# Tuning a helical minibinder against a DUF503 protein

The target is a DUF503 domain-containing protein from Bacillota, possibly just one domain of it, and the binder is a 92-residue minibinder.

Target sequence: MFAGICRLGLILPEGNSLKEKRNIVKSIIERLRHRFNISIAEVERHDALRRAGIGFAVVSNEKSHLEKLIHSVVNHIELDGRVEIEFIEQEIL

Starting binder: MSKEIFLRIFEEVMDEIEDEMDDDSDDSAYDVIIDVMDDVMSGQPDLDEEDRRELIRAFRKALRFVADIDDDEEIVEKFKEALKEEAEEVFQ

The two are predicted to dock like this:
């Protein structure tokens, strides 16, 4: 059994209020949770207006499946014009 | 990326958006558009990574223009317009 853990740092464009930032991050998390079979939550960077952190985890019998799933999640986030990905940190256990 | 590949994917995306918006949605049109784009691009077996990144770049630019719009019909309409303009800039 293998587990994939991924942490993404997101940058939001200027012009967003704190309320708008929270709505955007919540929208992304809910969409990813419904589309992918992952455990996902907001992590770190709670007070930075233009930054948010997202973490997710997934299990599989195959490392290659975890790699493909992580790439799929990342590609999906990249389509969202409201955010840019600052960094991606992943580990397979 | 060739203009033919882009226009084919654009047409597939717009057709699928219309189907999804008619069917069912508690989701905003913004979220529906993202899911549709991801579905259509994932179903393209001949799409290489360079073309995929160019498509993502064009799509996210178009989505940015509609990010502040609340009305679902206006989101779809303005997204179509923005994506058409993006295609014209990319290919001429």
């Amino acid at each position: 059994m293998f587990a994939g853990i991924c942490r993404l740092g997101l940058i939001l464009p200027e012009g967003n209020s704190l309320k708008e930032k929270r709505n955007i991050v919540k929208s992304i998390i809910e969409r990813l949770r419904h589309r992918f079979n992952i455990s996902i939550a907001e992590v770190e960077r709670h007070d930075a207006l233009r930054r948010a952190g997202i973490g997710f985890a997934v299990v599989s019998n195959e490392k290659s499946h975890l790699e493909k799933l992580i790439h799929s999640v990342v590609n999906h986030i990249e389509l969202d014009g409201r955010v840019e990905i600052e960094f991606i940190e992943q580990e397979i256990l | 990326m060739s203009k033919e590949i882009f226009l084919r994917i654009f047409e597939e995306v717009m057709d699928e958006i219309e189907d999804e918006m008619d069917d069912d949605s508690d989701d905003s049109a913004y979220d529906v558009i993202i899911d549709v784009m991801d579905d259509v691009m994932s179903g393209q077996p001949d799409l290489d990574e360079e073309d995929r990144r160019e498509l993502i770049r064009a799509f996210r630019k178009a989505l940015r223009f509609v990010a502040d719009i609340d009305d679902d019909e206006e989101i779809v309409e303005k997204f179509k317009e923005a994506l058409k303009e993006e295609a014209e800039e990319v290919f001429q």

All structures and outcomes here are model predictions, so experiments might tell a different story.

The binder sits on the target through helices 2 and 3. On helix 2, Asp31, Asp35, Asp38 and Asp39 form salt bridges with target Arg31 or Arg35, while Tyr30 and Ile34 lie against target Asp80. Binder Met37, Asp38, Ile56, Phe59 and Arg60 surround target Leu79.

Mutations always refer to the binder. Each variant is compared with the baseline, the best design so far, which is initially the starting design.

## I34D/R64S

Ile34 on helix 2 packs against target Arg31, His76 and Asp80, and Arg64 on helix 3 touches target Gly81. The variant is a large predicted loss, and the model cannot place it reliably. Putting a carboxylate into a packed site beside target Asp80 is the likelier cause, though the mutations are not separated.

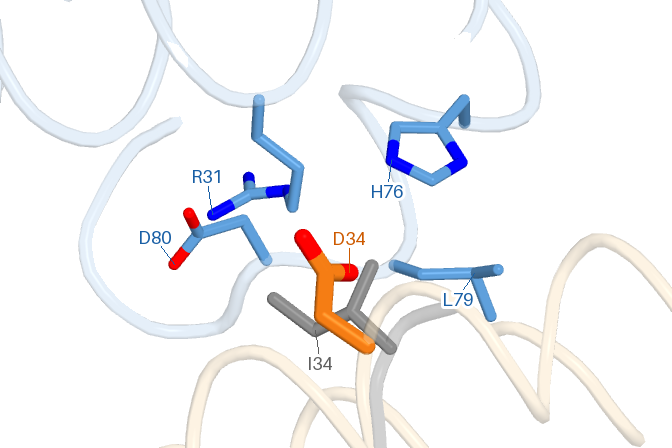
I34D overlaid on the earlier pose near target Arg31, His76, Leu79 and Asp80, with the old side chain gray, the new one orange and target residues blue. The close-ups each come from a single predicted structure, whose polar contacts are dashed; the text counts only contacts that most of the models share.

## D31E/R53E

Asp31 on helix 2 pairs with target Arg31, while Arg53 on helix 3 grazes target Glu78. This scores far below the baseline. Glu31 keeps the salt bridge and adds a hydrogen bond to target Ser27, but Tyr30, Ile34 and Asp38 each lose some packing. The longer side chain may shift helix 2, or target Glu78 may repel Glu53.

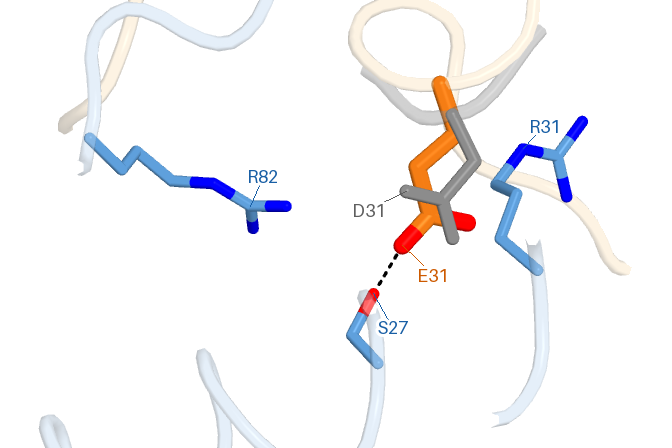
D31E with target Ser27, Arg31 and Arg82.

## Y30W/D35E

Tyr30 hydrogen-bonds to target Asp80 and the Gly81 backbone, and Asp35 engages target Arg35 and His76. The pair is predicted to be harmful. Trp30 only packs on target Arg82, and Glu35 keeps its salt bridge but loses the His76 hydrogen bond. The missing tyrosine hydroxyl plausibly contributes.

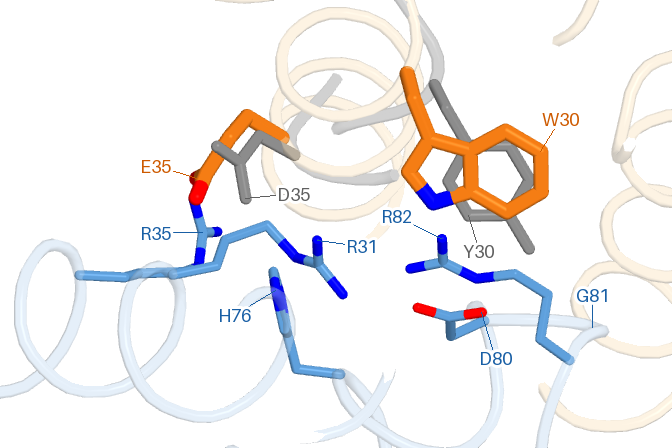
Y30W and D35E with target Arg31, Arg35, His76, Asp80, Gly81 and Arg82.

## D27F/R60K

Asp27, in the loop before helix 2, has no stable partner. Arg60 on helix 3 hydrogen-bonds to the backbone of target Glu78, Asp80 and Val83 and pairs with Glu84. The result is a predicted gain and becomes the baseline.

Phe27 lies across target Glu30, Arg31 and His34, whose carbon-rich portions can support a flat ring. Lys60 retains the backbone hydrogen bonds, though not the salt bridge in this model. The added aromatic packing is the likelier benefit.

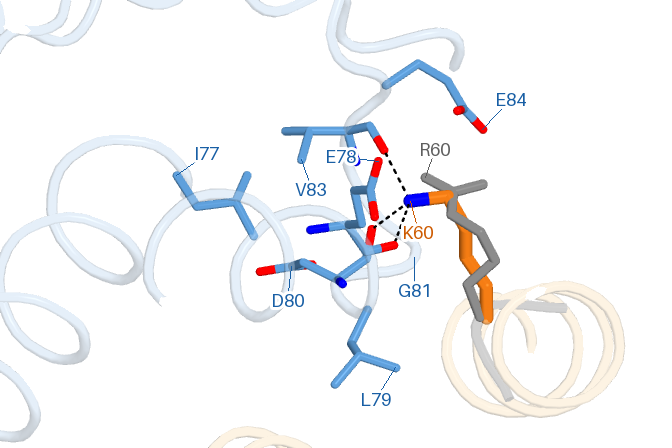
R60K with target Glu78, Leu79, Asp80, Val83 and Glu84.

## F27V/R64H

Phe27 covers target Glu30, Arg31 and His34, and Arg64 rests on target Gly81. By the model, this variant is less likely to bind. His64 hydrogen-bonds to the Gly81 backbone, but Val27 loses the ring's contacts, probably because it is too short.

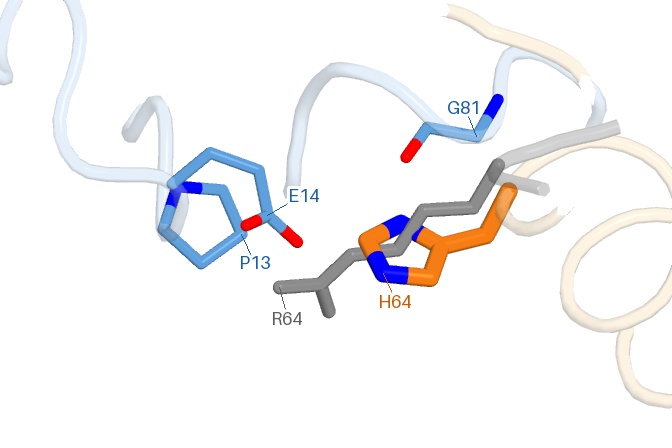
R64H with target Pro13, Glu14 and Gly81.

## D39W/R53H

Asp39 on helix 2 forms a salt bridge with target Arg35, and Arg53 skims target Glu78. The predicted loss is large. Trp39 finds no lasting partner, His53 remains marginal, and Tyr30, Ile34 and Asp38 lose some packing. Trading an acid for a bulky ring may unsettle helix 2.

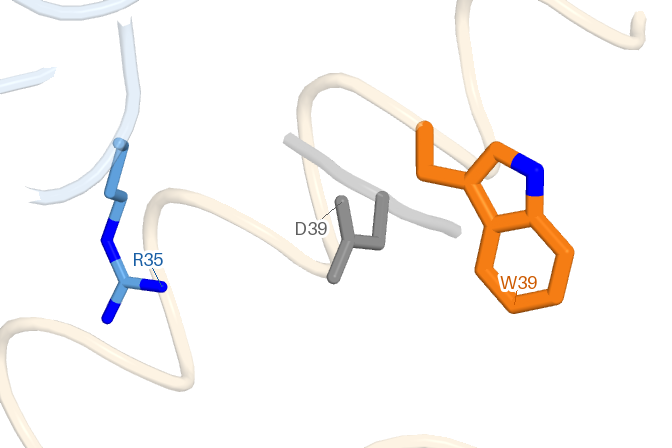
D39W with target Arg35.

## D35L/R52L/F65A

Asp35 binds target Arg35 and His76. On helix 3, Arg52 brushes target Asn75 and Glu78, and Phe65 makes no persistent target contact. Together, the mutations score above the baseline and are carried forward.

Leu35 packs on target Arg31 and His34, the same patch Phe27 uses, while Leu52 and Ala65 stay off the interface. Binder Met41 now reaches target Leu79, and Asp31 and Ser42 gain hydrogen bonds to target Ser27 and Arg35. Better packing may outweigh the lost salt bridges of Asp35 and Asp39, but no mutation is isolated.

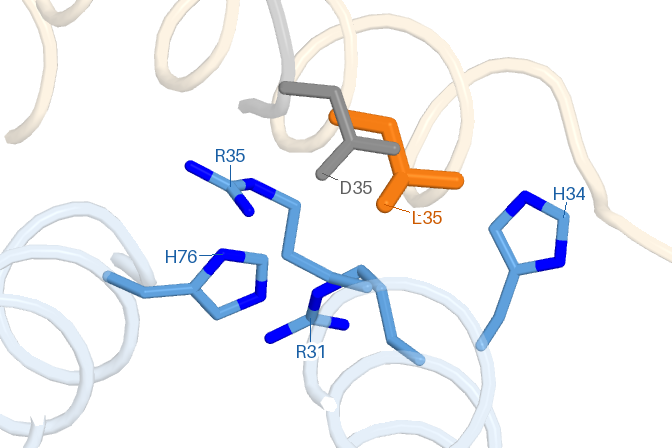
D35L with target Arg31, His34, Arg35 and His76.

## F27V/L35F/I56K

Phe27 and Leu35 share target Arg31 and His34, and Ile56 on helix 3 packs on target Asn75, Glu78 and Leu79. The model rates this variant much less likely to bind.

Lys56 gains a hydrogen bond to Asn75 and a salt bridge to Glu78, but Val27 again loses contact. Phe35 lies against target Arg31, Arg35 and His76, and binder Asp38 loses its Arg35 salt bridge. The new polar contacts apparently cannot make up for those losses.

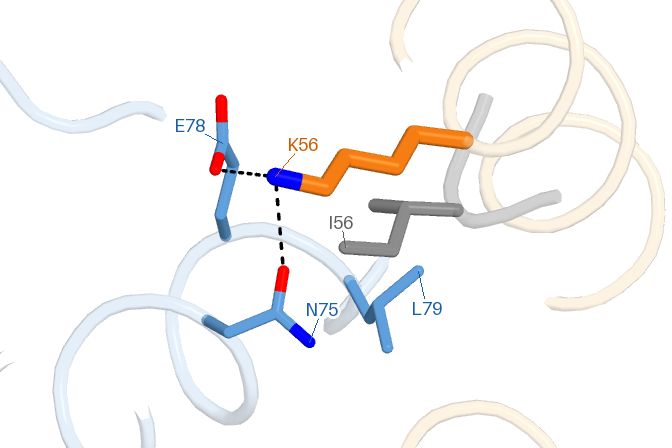
I56K with target Asn75, Glu78 and Leu79.

## F27Y/D31G

Phe27 and Asp31 both contact target Arg31, and Asp31 also hydrogen-bonds to target Ser27. The change is predicted to be very harmful, leaving no trustworthy binding pose. Glycine removes a salt bridge and tends to weaken helices, so tyrosine need not be the problem.

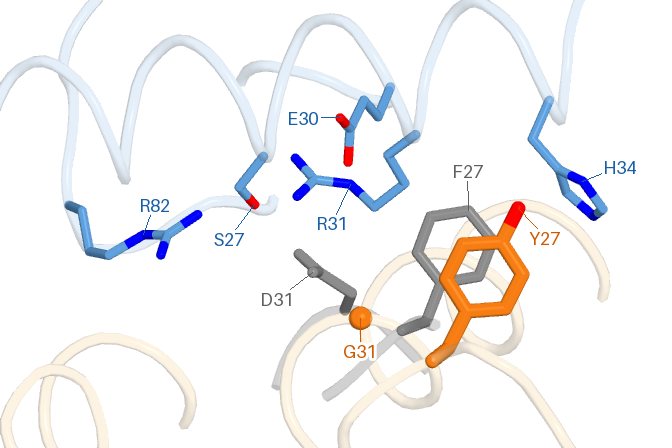
F27Y and D31G overlaid on the earlier pose near target Ser27, Glu30, Arg31 and His34.

## I56Q/L63Y

Ile56 packs on target Asn75, Glu78 and Leu79, while Leu63, also on helix 3, lightly touches Leu79 and Gly81. The variant falls far below the baseline in score, and its placement is uncertain. Glutamine may be too polar beside Leu79, or tyrosine too bulky.

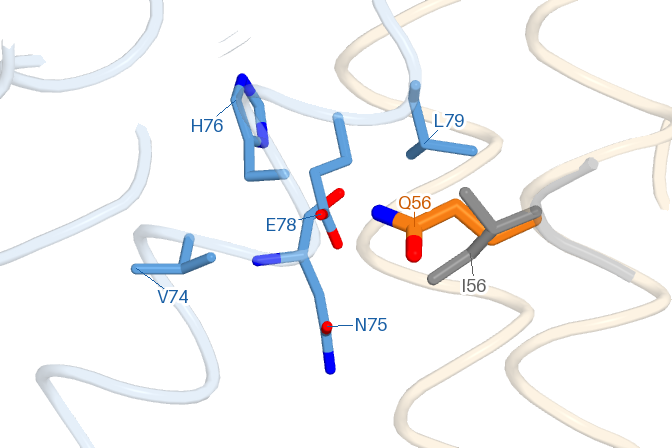
I56Q overlaid on the earlier pose near target Asn75, Glu78 and Leu79.

## M37I/D68K

Met37 on helix 2 touches target Leu79, and Asp68, in the loop after helix 3, has no regular partner. The pair is predicted to be helpful and becomes the baseline.

Ile37 keeps the Leu79 contact with a less flexible side chain, and Lys68 adds a hydrogen bond to target Asn16. Either could account for the gain, which comes despite binder Arg53 losing contact with target Asn75 and Glu78.

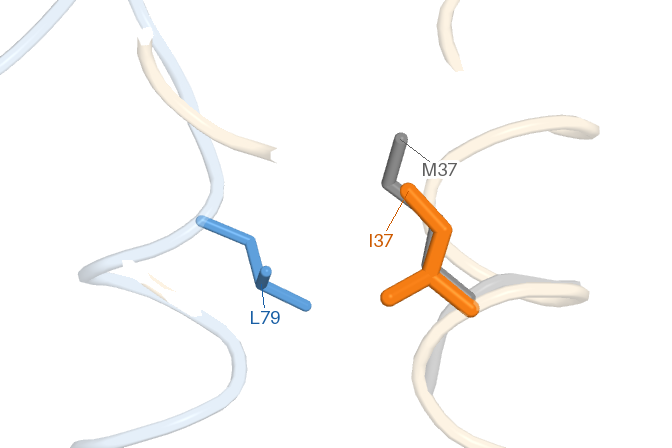
M37I with target Leu79.

## K3E/R53Q

Neither Lys3 on helix 1 nor Arg53 holds onto the target in this baseline. Mutating them is predicted to be harmless, with no clear gain, so the baseline stays. Gln53 hydrogen-bonds to target Asn75, probably too peripheral a contact to matter, and Glu3 has no partner.

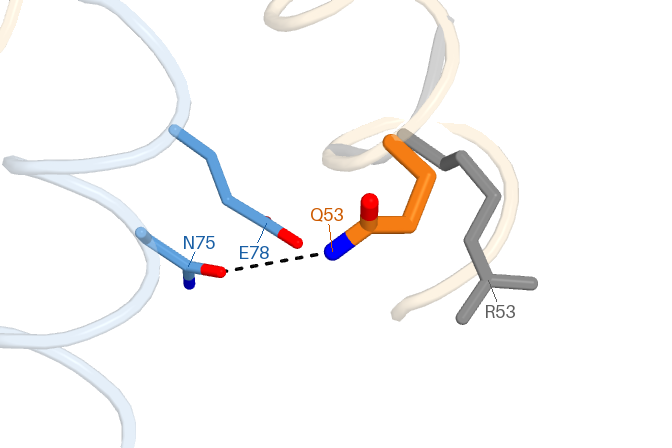
R53Q with target Asn75 and Glu78.

## M41L/A67S

Met41 on helix 2 touches target Leu79, and loop residue Ala67 touches target Arg82. The score is about level, and neither mutation is kept. Ser67 preserves its contact, while Leu41 and Phe59 lose Leu79. Binder Arg53 regains target Asn75 and Glu78, which may compensate.

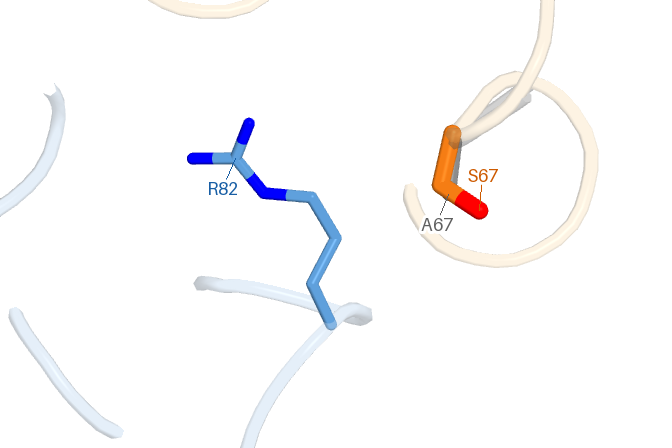
A67S with target Arg82.

## M41L/R64K

Met41 contacts target Leu79, and Arg64 now pairs with target Glu84. The model finds binding about equally likely, leaving the baseline in place. Lys64 keeps the salt bridge and touches target Gly81, so either positive side chain seems to serve. Leu41 again loses Leu79 at no evident net cost.

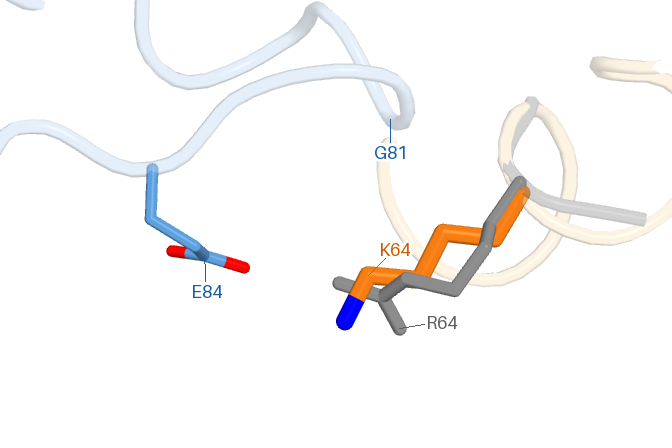
R64K with target Gly81 and Glu84.

## F27M/K60V

Phe27 covers target Glu30, Arg31 and His34. Lys60 hydrogen-bonds to the backbone of target Glu78, Asp80 and Val83, and in this baseline also contacts Leu79 and Glu84. This is a predicted loss. Met27 makes no lasting contact, and Val60, with no side-chain donor, keeps only the Leu79 packing. Both losses could contribute.

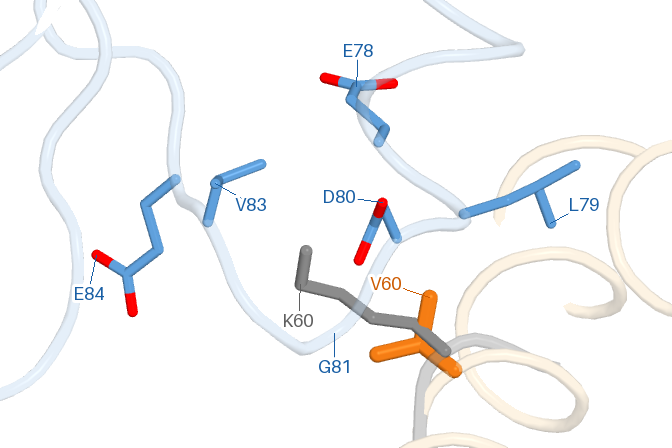
K60V with target Glu78, Leu79, Asp80, Val83 and Glu84.

## R53Q/R64K/A67S

Arg53 has no firm partner, Arg64 pairs with target Glu84, and Ala67 touches target Arg82. The combination is predicted to be neutral and is not adopted. Lys64 and Ser67 preserve those contacts and Gln53 only grazes target Asn75 and Glu78, consistent with a tolerant rim.

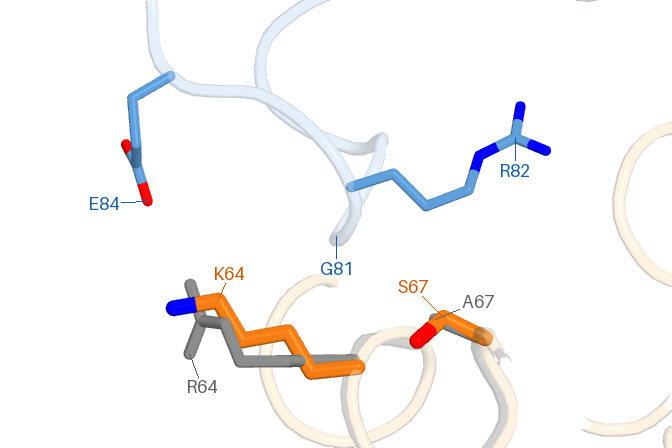
R64K and A67S with target Gly81, Arg82 and Glu84.

## The final design

The best design carries D27F/D35L/M37I/R52L/R60K/F65A/D68K. It scores far above the start, and its interface is predicted with confidence.

Final binder: MSKEIFLRIFEEVMDEIEDEMDDDSDFSAYDVIILVIDDVMSGQPDLDEEDLRELIRAFKKALRAVAKIDDDEEIVEKFKEALKEEAEEVFQ

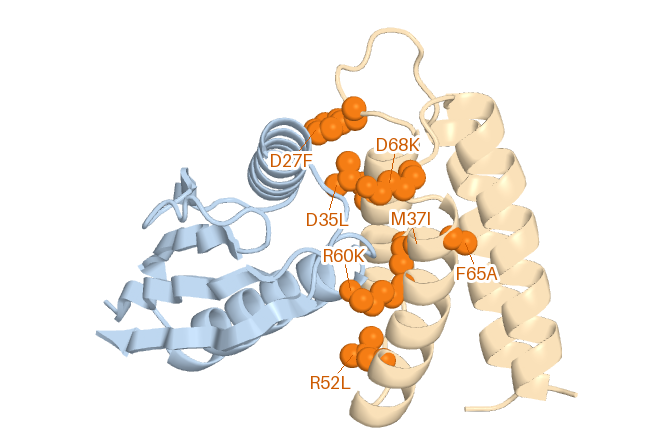
The final complex, with the target pale blue, the binder pale orange and side chains that differ from the start as orange spheres.

## What this target wants

Because mutations always came in groups, these position-by-position preferences are inferences.

Around target Arg31 and His34, the predictions favor nonpolar cover from binder Phe27 and Leu35. Short acids at binder positions 31 and 38 supply the salt bridges to target Arg31 and Arg35. Target Leu79 suits an aliphatic surround, chiefly binder Ile34, Ile37 and Ile56, with Leu63 alongside. The target stretch from Glu78 to Val83 suits hydrogen-bond donors: binder Tyr30, and lysine or arginine at 60. At the rim, binder Lys68 may help through target Asn16, and conservative swaps at 41, 64 and 67 are tolerated, as is glutamine at 53.

The predictions argue against charged or polar residues at binder positions 34 and 56, valine or methionine at 27, glycine or glutamate at 31, and valine at 60. Larger rings at 30, 35, 39 and 63 also appear only in variants with predicted losses.